The site on this DUF3788 family protein posed a mixed chemical problem: a largely helical surface on which aspartates and glutamates lay among aliphatic and aromatic side chains. A nanobody had to cover the nonpolar groups without leaving the neighbouring carboxylates short of partners.

Target sequence: MALFSSADDKNESAAAPVDPAWVRSAKGHFNRLIYLEPDEIGLSGQGGVYVIWHKGVRPQWLYAGSTGDLGRTLVQALDNEDIYSYEPRGGLWCTWSFIRPEYRDGAVLYLRRLLKTVIPPHPGDEIDENKVQPVPVLPPG

Starting nanobody: DVQLQASGGGSVQAGGSLRLSCVASQNIPISIVSGWYRQVPGSQRERVALIVRKVTIYAGSVEGRFTISRDNAKNSIYLQMNNLKPEDSAVYYCRAMYNGVYWGQGTQVTVSS

Predicted complex (target, then binder):
Amino acid sequence: MALFSSADDKNESAAAPVDPAWVRSAKGHFNRLIYLEPDEIGLSGQGGVYVIWHKGVRPQWLYAGSTGDLGRTLVQALDNEDIYSYEPRGGLWCTWSFIRPEYRDGAVLYLRRLLKTVIPPHPGDEIDENKVQPVPVLPPG
Amino acid sequence: DVQLQASGGGSVQAGGSLRLSCVASQNIPISIVSGWYRQVPGSQRERVALIVRKVTIYAGSVEGRFTISRDNAKNSIYLQMNNLKPEDSAVYYCRAMYNGVYWGQGTQVTVSS
């Protein structure tokens, strides 16, 4: 199971979660959603899997999804009132991984289950759990 | 095909004020993420002010002197610049983000000592 390049996939059912190399800033921190500048960090037009959460007294994982354009999608998340309503609660944070398209749905399915993300899939962002095999990946952290 | 039109630059003496305006084409969403950036030749473009929904964010060097605002009815973004210093001299660019990243063409601000 190779998220970025080809690899041996003989051990499907017992495979340990793969590190998807969640992106951090140059200082080693995850990014604040409201400060994100996609064109400055080469994110426009790049696909992958993303995760949004909020910090504060009771932090929660908010949303996990995949997209063909991480930059556009993360900026548009600020327009989603279910997501943005958490900004005053401790700030919105995000990360992403450039997971190959064929593994994105499986990774998102796995992450949604593992993280118990609070916001249900947006219309059109649902994953058919009968057709998609989870792809175990390490969570951000 | 100009999507964001920046204006209001000019020459002013130190301590003076200017108000920059940026008018976006009606199909360009400005209500989510909008901002002003500036660039001195030979340097990287730097963020001056950002407005994300209802939150405003300023560079430390301009905080307390500059104010970003937005008028959704006019599809416009503004930067009120008070107590200008020679260090504020630059080309100022407005920016909006939603379904893409849109930049204005810039307006020159020159502050003489």
């Amino acid at each position: 199971m190779a998220l970025f390049s080809s690899a041996d996939d003989k051990n499907e059912s017992a495979a340990a979660p793969v590190d998807p190399a969640w992106v951090r800033s140059a200082k080693g921190h995850f990014n604040r959603l409201i400060y994100l500048e996609p064109d400055e960090i080469g994110l426009s037009g790049q696909g992958g899997v993303y995760v949004i959460w909020h910090k504060g007294v009771r932090p929660q994982w908010l949303y996990a999804g995949s997209t063909g354009d991480l930059g556009r999608t993360l900026v548009q998340a600020l327009d989603n009132e279910d997501i943005y309503s958490y900004e005053p609660r401790g700030g919105l944070w995000c990360t992403w991984s450039f997971i190959r398209p064929e593994y994105r749905d499986g990774a998102v399915l796995y992450l949604r289950r593992l993280l118990k993300t609070v916001i249900p899939p947006h219309p059109g962002d649902e994953i058919d759990e009968n057709k998609v095999q989870p792809v175990p990946v390490l969570p951000p952290g | 095909d100009v999507q964001l039109q920046a204006s209001g630059g000019g020459s002013v003496q130190a301590g003076g004020s200017l108000r920059l305006s940026c008018v976006a084409s009606q199909n360009i969403p400005i209500s989510i993420v909008s901002g002003w950036y500036r660039q001195v030749p030979g340097s990287q473009r730097e963020r001056v002010a950002l407005i994300v929904r209802k939150v405003t964010i300023y560079a430390g060097s301009v905080e307390g002197r500059f104010t970003i605002s937005r008028d959704n009815a006019k599809n416009s973004i503004y930067l009120q610049m008070n107590n200008l210093k020679p260090e504020d001299s630059a080309v100022y660019y407005c920016r909006a983000m939603y379904n893409g990243v849109y930049w204005g063409q810039g307006t020159q601000v020159t502050v003489s000592s």

Residues were numbered sequentially along each chain, not by an antibody scheme. All structures, and all verdicts on whether binding rose, fell or held, came from computation rather than measurement. Each candidate was compared with the parent, the best design up to that point. Swaps always refer to the nanobody.

The first candidate combined Ile57Met, Tyr98Asp, Asn99Phe and Val101Ile, and underperformed in silico. No reliable complex was predicted. In the parent, Tyr98 of CDR3 hydrogen-bonded to target Asp79, which an aspartate might repel, but no single swap could be blamed.

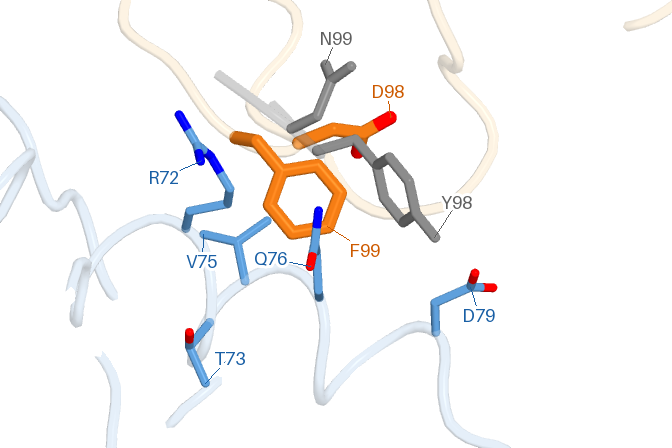
Tyr98Asp and Asn99Phe overlaid on the parent's pose near target Arg72, Gln76 and Asp79, with old side chains gray, new ones orange and target residues blue. The close-ups each come from a single predicted structure, whose polar contacts are dashed; the text counts only contacts that most of the models share.

Arg53Lys, in CDR2, was disfavored by the calculation. The arginine had paired with target Glu81, hydrogen-bonded to the Leu78 backbone and rested against Tyr84. Lysine kept the charge but offered fewer hydrogen-bond donors, and in this background its placement was uncertain.

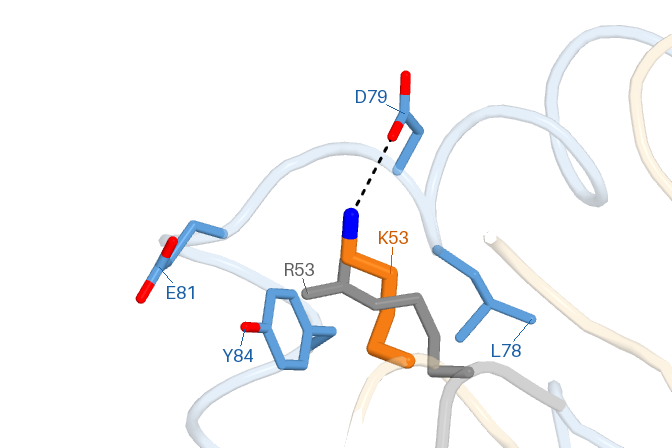
Arg53Lys beside target Leu78, Asp79, Glu81 and Tyr84.

Asn99Trp underperformed and gave no dependable pose. This CDR3 asparagine had only grazed target Arg72 and Gln76, so the bulk of the indole may have mattered more than any lost contact.

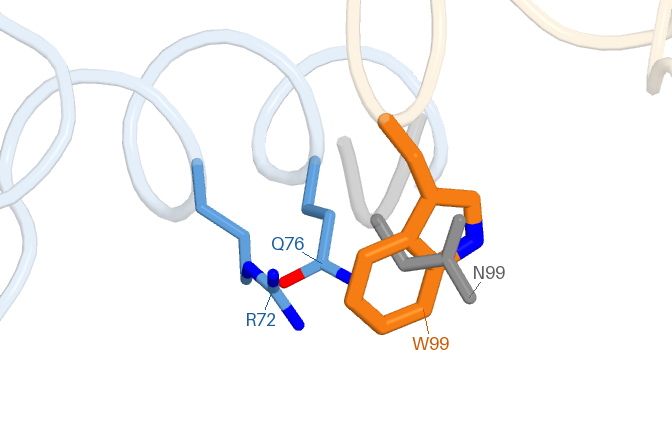
Asn99Trp near target Arg72 and Gln76.

The calculation also disfavored Leu50Asp, leaving the binding mode unresolved. Leu50 of CDR2 lay at the fringe of target Ile34, a nonpolar neighbour that could offer a carboxylate no compensation for lost water.

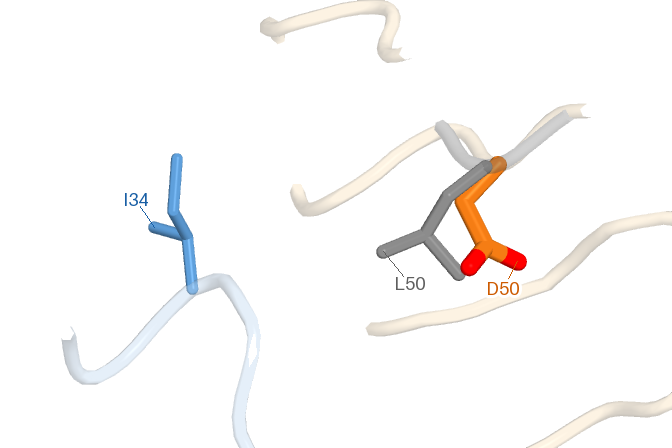
Leu50Asp overlaid on the parent's pose by target Ile34.

Arg95Tyr underperformed, with no trustworthy docking. The CDR3 arginine had formed salt bridges to target Glu37 and Asp39, which a neutral ring could not reproduce.

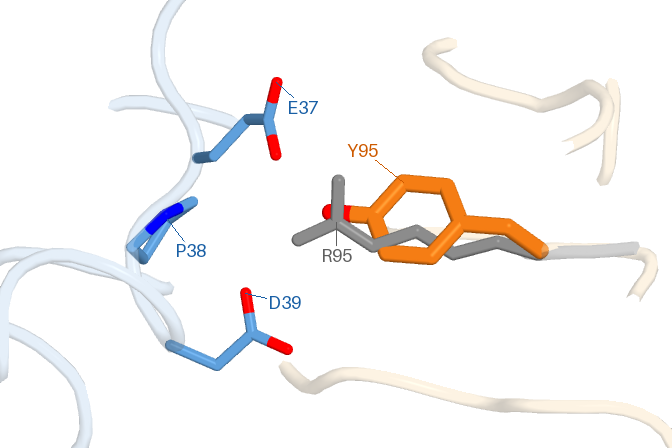
Arg95Tyr overlaid on the parent's pose by target Glu37, Pro38 and Asp39.

A candidate carrying Ile32Ser, Arg53Ser, Ile57Glu and Tyr98Arg was disfavored and could not be placed reliably. It removed the side chain paired with target Glu81, along with isoleucines that had covered target Leu78 (from position 32) and Ile34 and Tyr35 (from 57). Their separate costs remained unknown.

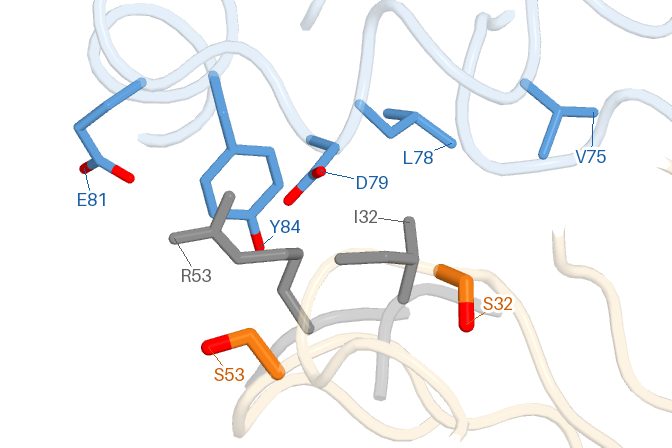
Arg53Ser and Ile32Ser overlaid on the parent's pose near target Leu78, Asp79, Glu81 and Tyr84.

Ile32Pro alone underperformed in silico, again without a settled pose. The CDR1 isoleucine had leaned on target Leu78 and Asp79; proline may have shortened that reach or distorted the loop.

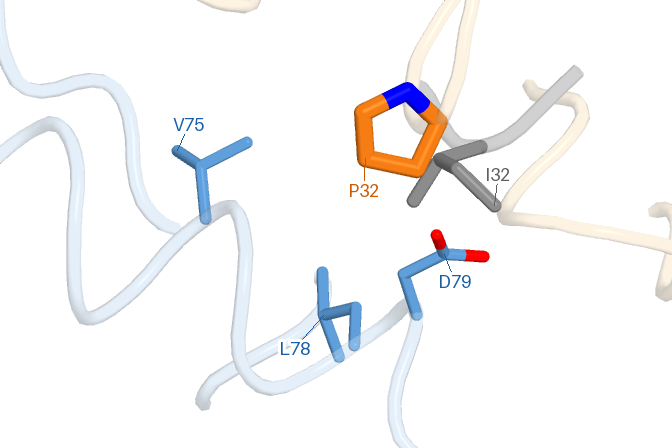
Ile32Pro near target Val75, Leu78 and Asp79.

Together, Ile32Asn, Tyr98Asn, Asn99His and Val101Arg were disfavored. Val101 had adjoined target Asp39, a plausible partner for arginine, but the set also removed nonpolar surface at positions 32 and 98. No credible complex emerged to distinguish these effects.

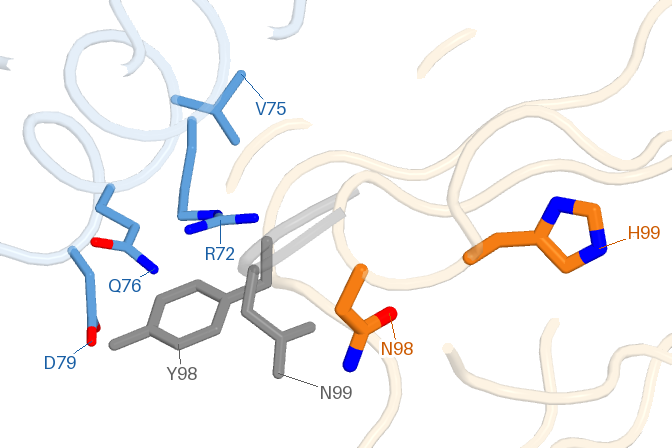
Tyr98Asn and Asn99His overlaid on the parent's pose near target Arg72, Val75, Gln76 and Asp79.

Leu50Val underperformed and left the pose in doubt. Since valine and aspartate both fell short, leucine's size or shape seemed to matter, although its marginal contact with target Ile34 did not explain why.

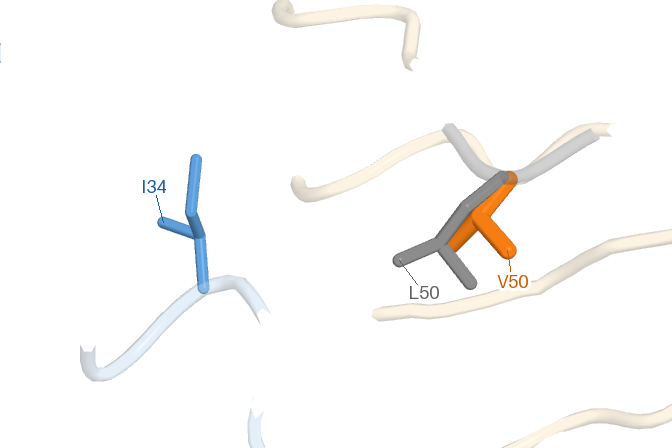
Leu50Val overlaid on the parent's pose by target Ile34.

The combination of Leu50Tyr, Val55Ile, Ile57Val and Tyr98Pro was disfavored, with no convincing complex. It reshaped CDR2 beside target Ile34, Tyr35 and Tyr84 while removing the hydroxyl that had engaged Asp79. The starting design remained the parent.

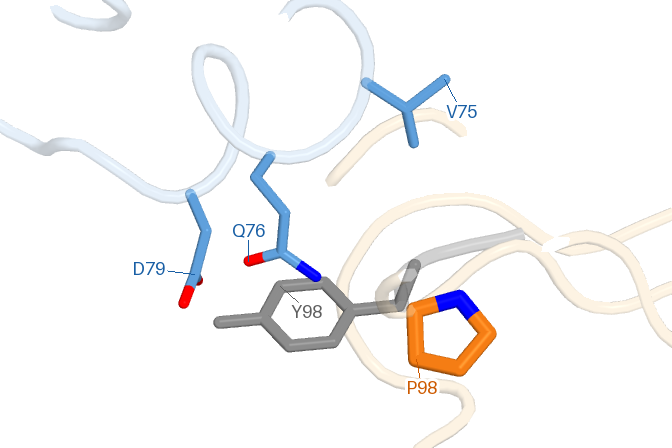
Tyr98Pro near target Val75, Gln76 and Asp79.

Ser31Phe, Arg53Lys, Ile57Asp and Tyr98Ser together outperformed the parent by a wide margin in silico, and all were carried forward. Lys53 gave up the hydrogen bond to the target's Leu78 backbone but bridged both Asp79 and Glu81. Asp57 no longer reached target Ile34 and instead hydrogen-bonded to Tyr35. Ser98 only brushed the target, and residue 31 made no persistent contact before or after. Elsewhere, nanobody Ile32 spread onto target Val75 and Gln76 and framework Arg47 met Tyr35, while Arg95 lost its bridge to Glu37.

Because Arg53Lys had underperformed alone, its effect evidently depended on its companions. Removing the tyrosine perhaps freed Asp79 for the lysine, but no swap could be credited individually.

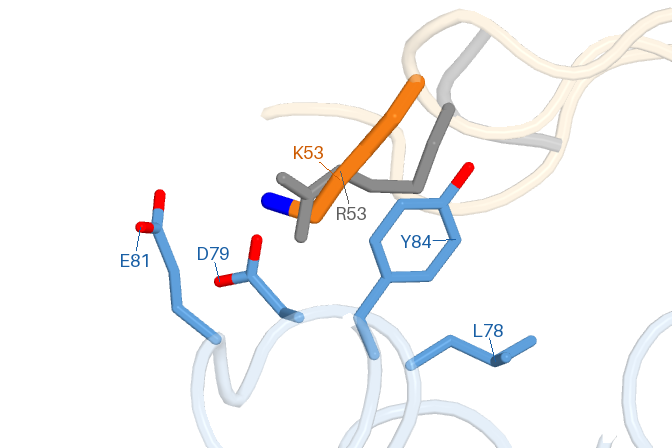
Arg53Lys with target Leu78, Asp79, Glu81 and Tyr84.

In the new parent, Ile32Leu was disfavored. Isoleucine had contacted target Val75, Gln76, Leu78 and Asp79, whereas its isomer retained only Val75 and Asp79. The position of the branch, and not hydrophobicity alone, appeared to govern the fit.

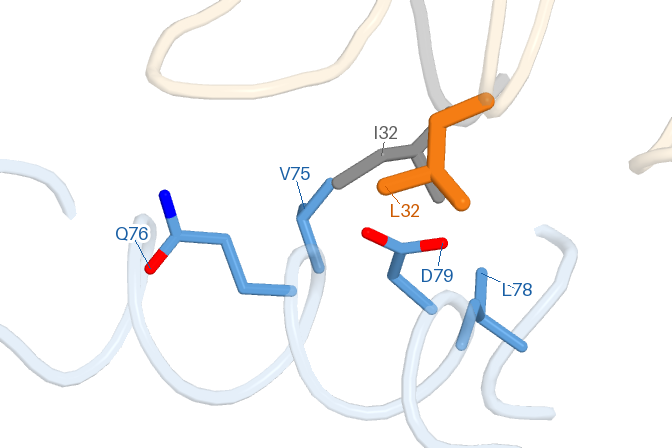
Ile32Leu against target Val75, Gln76, Leu78 and Asp79.

Val55Thr was favored by the calculation and joined the parent. The CDR2 valine had skimmed target Ile34, Tyr84 and Glu87. Threonine, similar in shape but bearing a hydroxyl, hydrogen-bonded to Tyr84 through both side chain and backbone. Nanobody Lys54 gained a backbone hydrogen bond to the same tyrosine, and Lys53 settled closer to target Asp79 and Glu81, suggesting a better-seated loop.

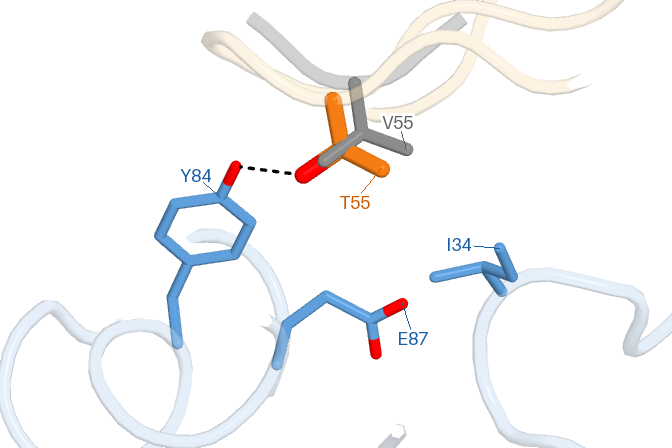
Val55Thr near target Ile34, Tyr84 and Glu87.

Val33Leu, in CDR1, performed about level with the parent and was not retained. The longer side chain firmed up faint contacts with target Ile34 and Leu78. However, nanobody Val52 lost its contact with Ile34, and framework Tyr37 its hydrogen bond to target Glu37, so gains and losses plausibly cancelled.

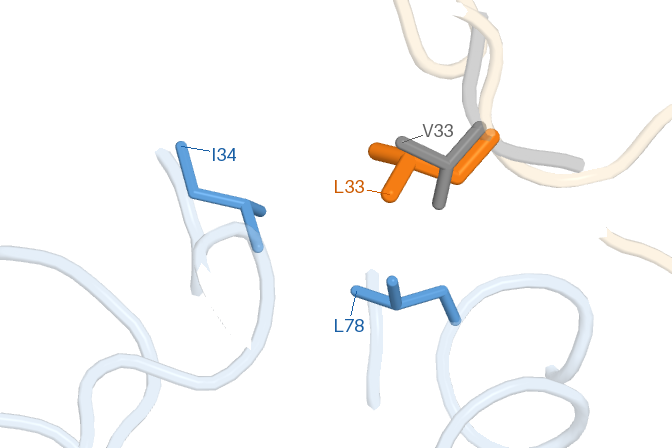
Val33Leu beside target Ile34 and Leu78.

Val52Glu was strongly disfavored, and no stable arrangement was predicted. This CDR2 valine had nestled among target Ile34, Leu78 and Tyr84, with a backbone hydrogen bond to the tyrosine. Burying a carboxylate there, on an already acidic surface, was probably costly.

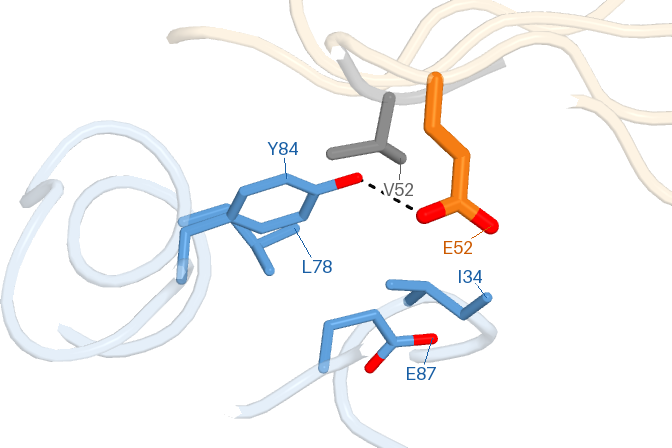
Val52Glu among target Ile34, Leu78, Tyr84 and Glu87.

Arg95Lys outperformed the parent in silico and was adopted. The arginine had rested against target Glu37 but formed a salt bridge only with Asp39, whereas lysine bridged both. Its compact ammonium group may have fitted better between the two carboxylates.

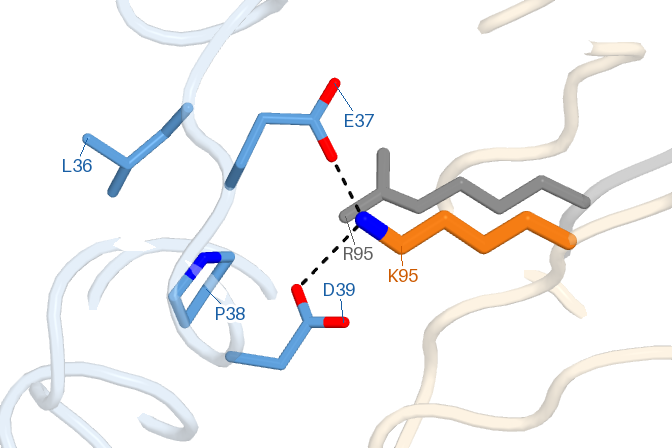
Arg95Lys by target Leu36, Glu37, Pro38 and Asp39.

A candidate with Ile32Phe, Lys53Asn, Asp57Leu and Lys95Arg underperformed heavily. The nanobody docked differently, with these positions roughly trading ends of the site. Phe32 moved from the helix bearing target Leu78 to Ile34, and Asn53 left Asp79 and Glu81 for Glu37. Leu57 exchanged Tyr35 for Arg72, Val75 and Gln76, while Arg95 paired with Asp79 and Glu81 instead of Glu37 and Asp39. The rearrangement could not be traced to one swap.

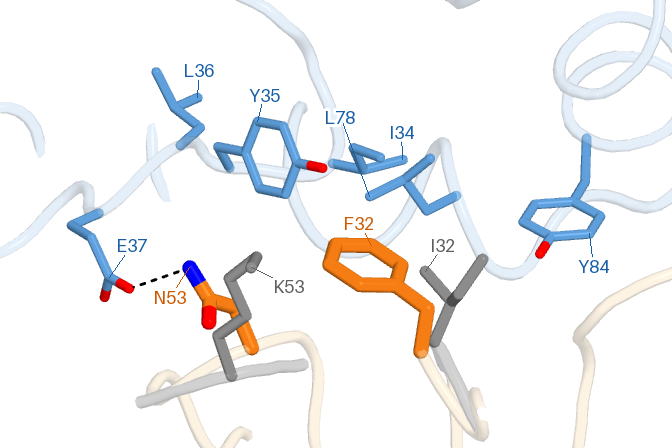
Lys53Asn and Ile32Phe, with the parent overlaid on the new pose, near target Ile34, Tyr35, Glu37, Leu78 and Tyr84.

The calculation strongly disfavored Lys53Leu, for which it found no reliable pose. Leucine could mimic the lysine's hydrocarbon stem against target Tyr84 but not its salt bridges to Asp79 and Glu81, pointing to the charge as the important feature.

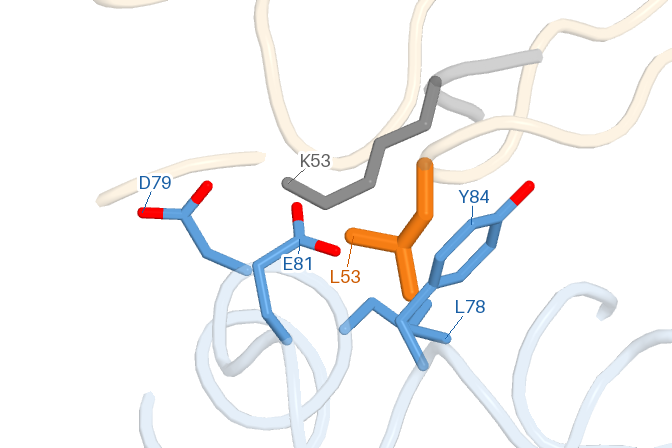
Lys53Leu overlaid on the parent's pose by target Leu78, Asp79, Glu81 and Tyr84.

The best design overall carried Ser31Phe, Arg53Lys, Val55Thr, Ile57Asp, Arg95Lys and Tyr98Ser. It far outperformed the starting nanobody in silico, and its interface was predicted with confidence.

Final nanobody: DVQLQASGGGSVQAGGSLRLSCVASQNIPIFIVSGWYRQVPGSQRERVALIVKKTTDYAGSVEGRFTISRDNAKNSIYLQMNNLKPEDSAVYYCKAMSNGVYWGQGTQVTVSS

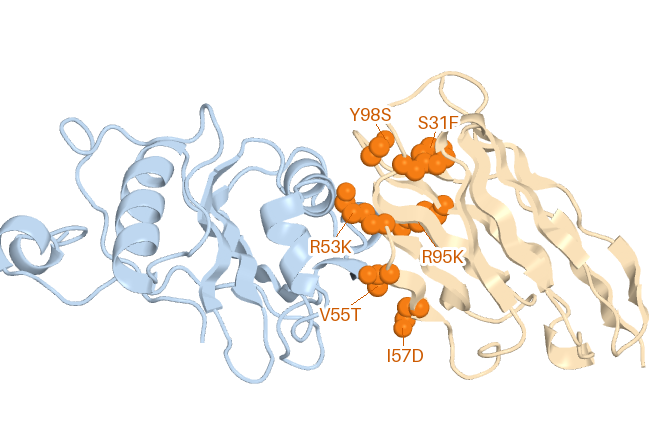
The final complex, with the target pale blue, the nanobody pale orange and side chains differing from the start as orange spheres.

The predictions favored a cation at each of the target's acidic clusters: Lys53 for Asp79 and Glu81, and Lys95 for Glu37 and Asp39. Framework residues supported the latter cluster, with nanobody Tyr37 and Arg47 engaging Glu37 and Trp103 engaging Asp39. Between the clusters, the favored design placed nonpolar side chains: β-branched Ile32 over target Val75 and Leu78, Val52 among Ile34, Leu78 and Tyr84, Leu50 against Tyr35, and Met97 over Pro38 and Val75. The target's tyrosines took hydrogen-bonding partners, Thr55 for Tyr84 and Asp57 for Tyr35, although Asp57, like Phe31, Lys53 and Ser98, was favored only as part of a group. The calculations argued against neutral residues at nanobody positions 53 and 95, acids at 50 and 52, tryptophan at 99, and even conservative replacement of Ile32 or Leu50.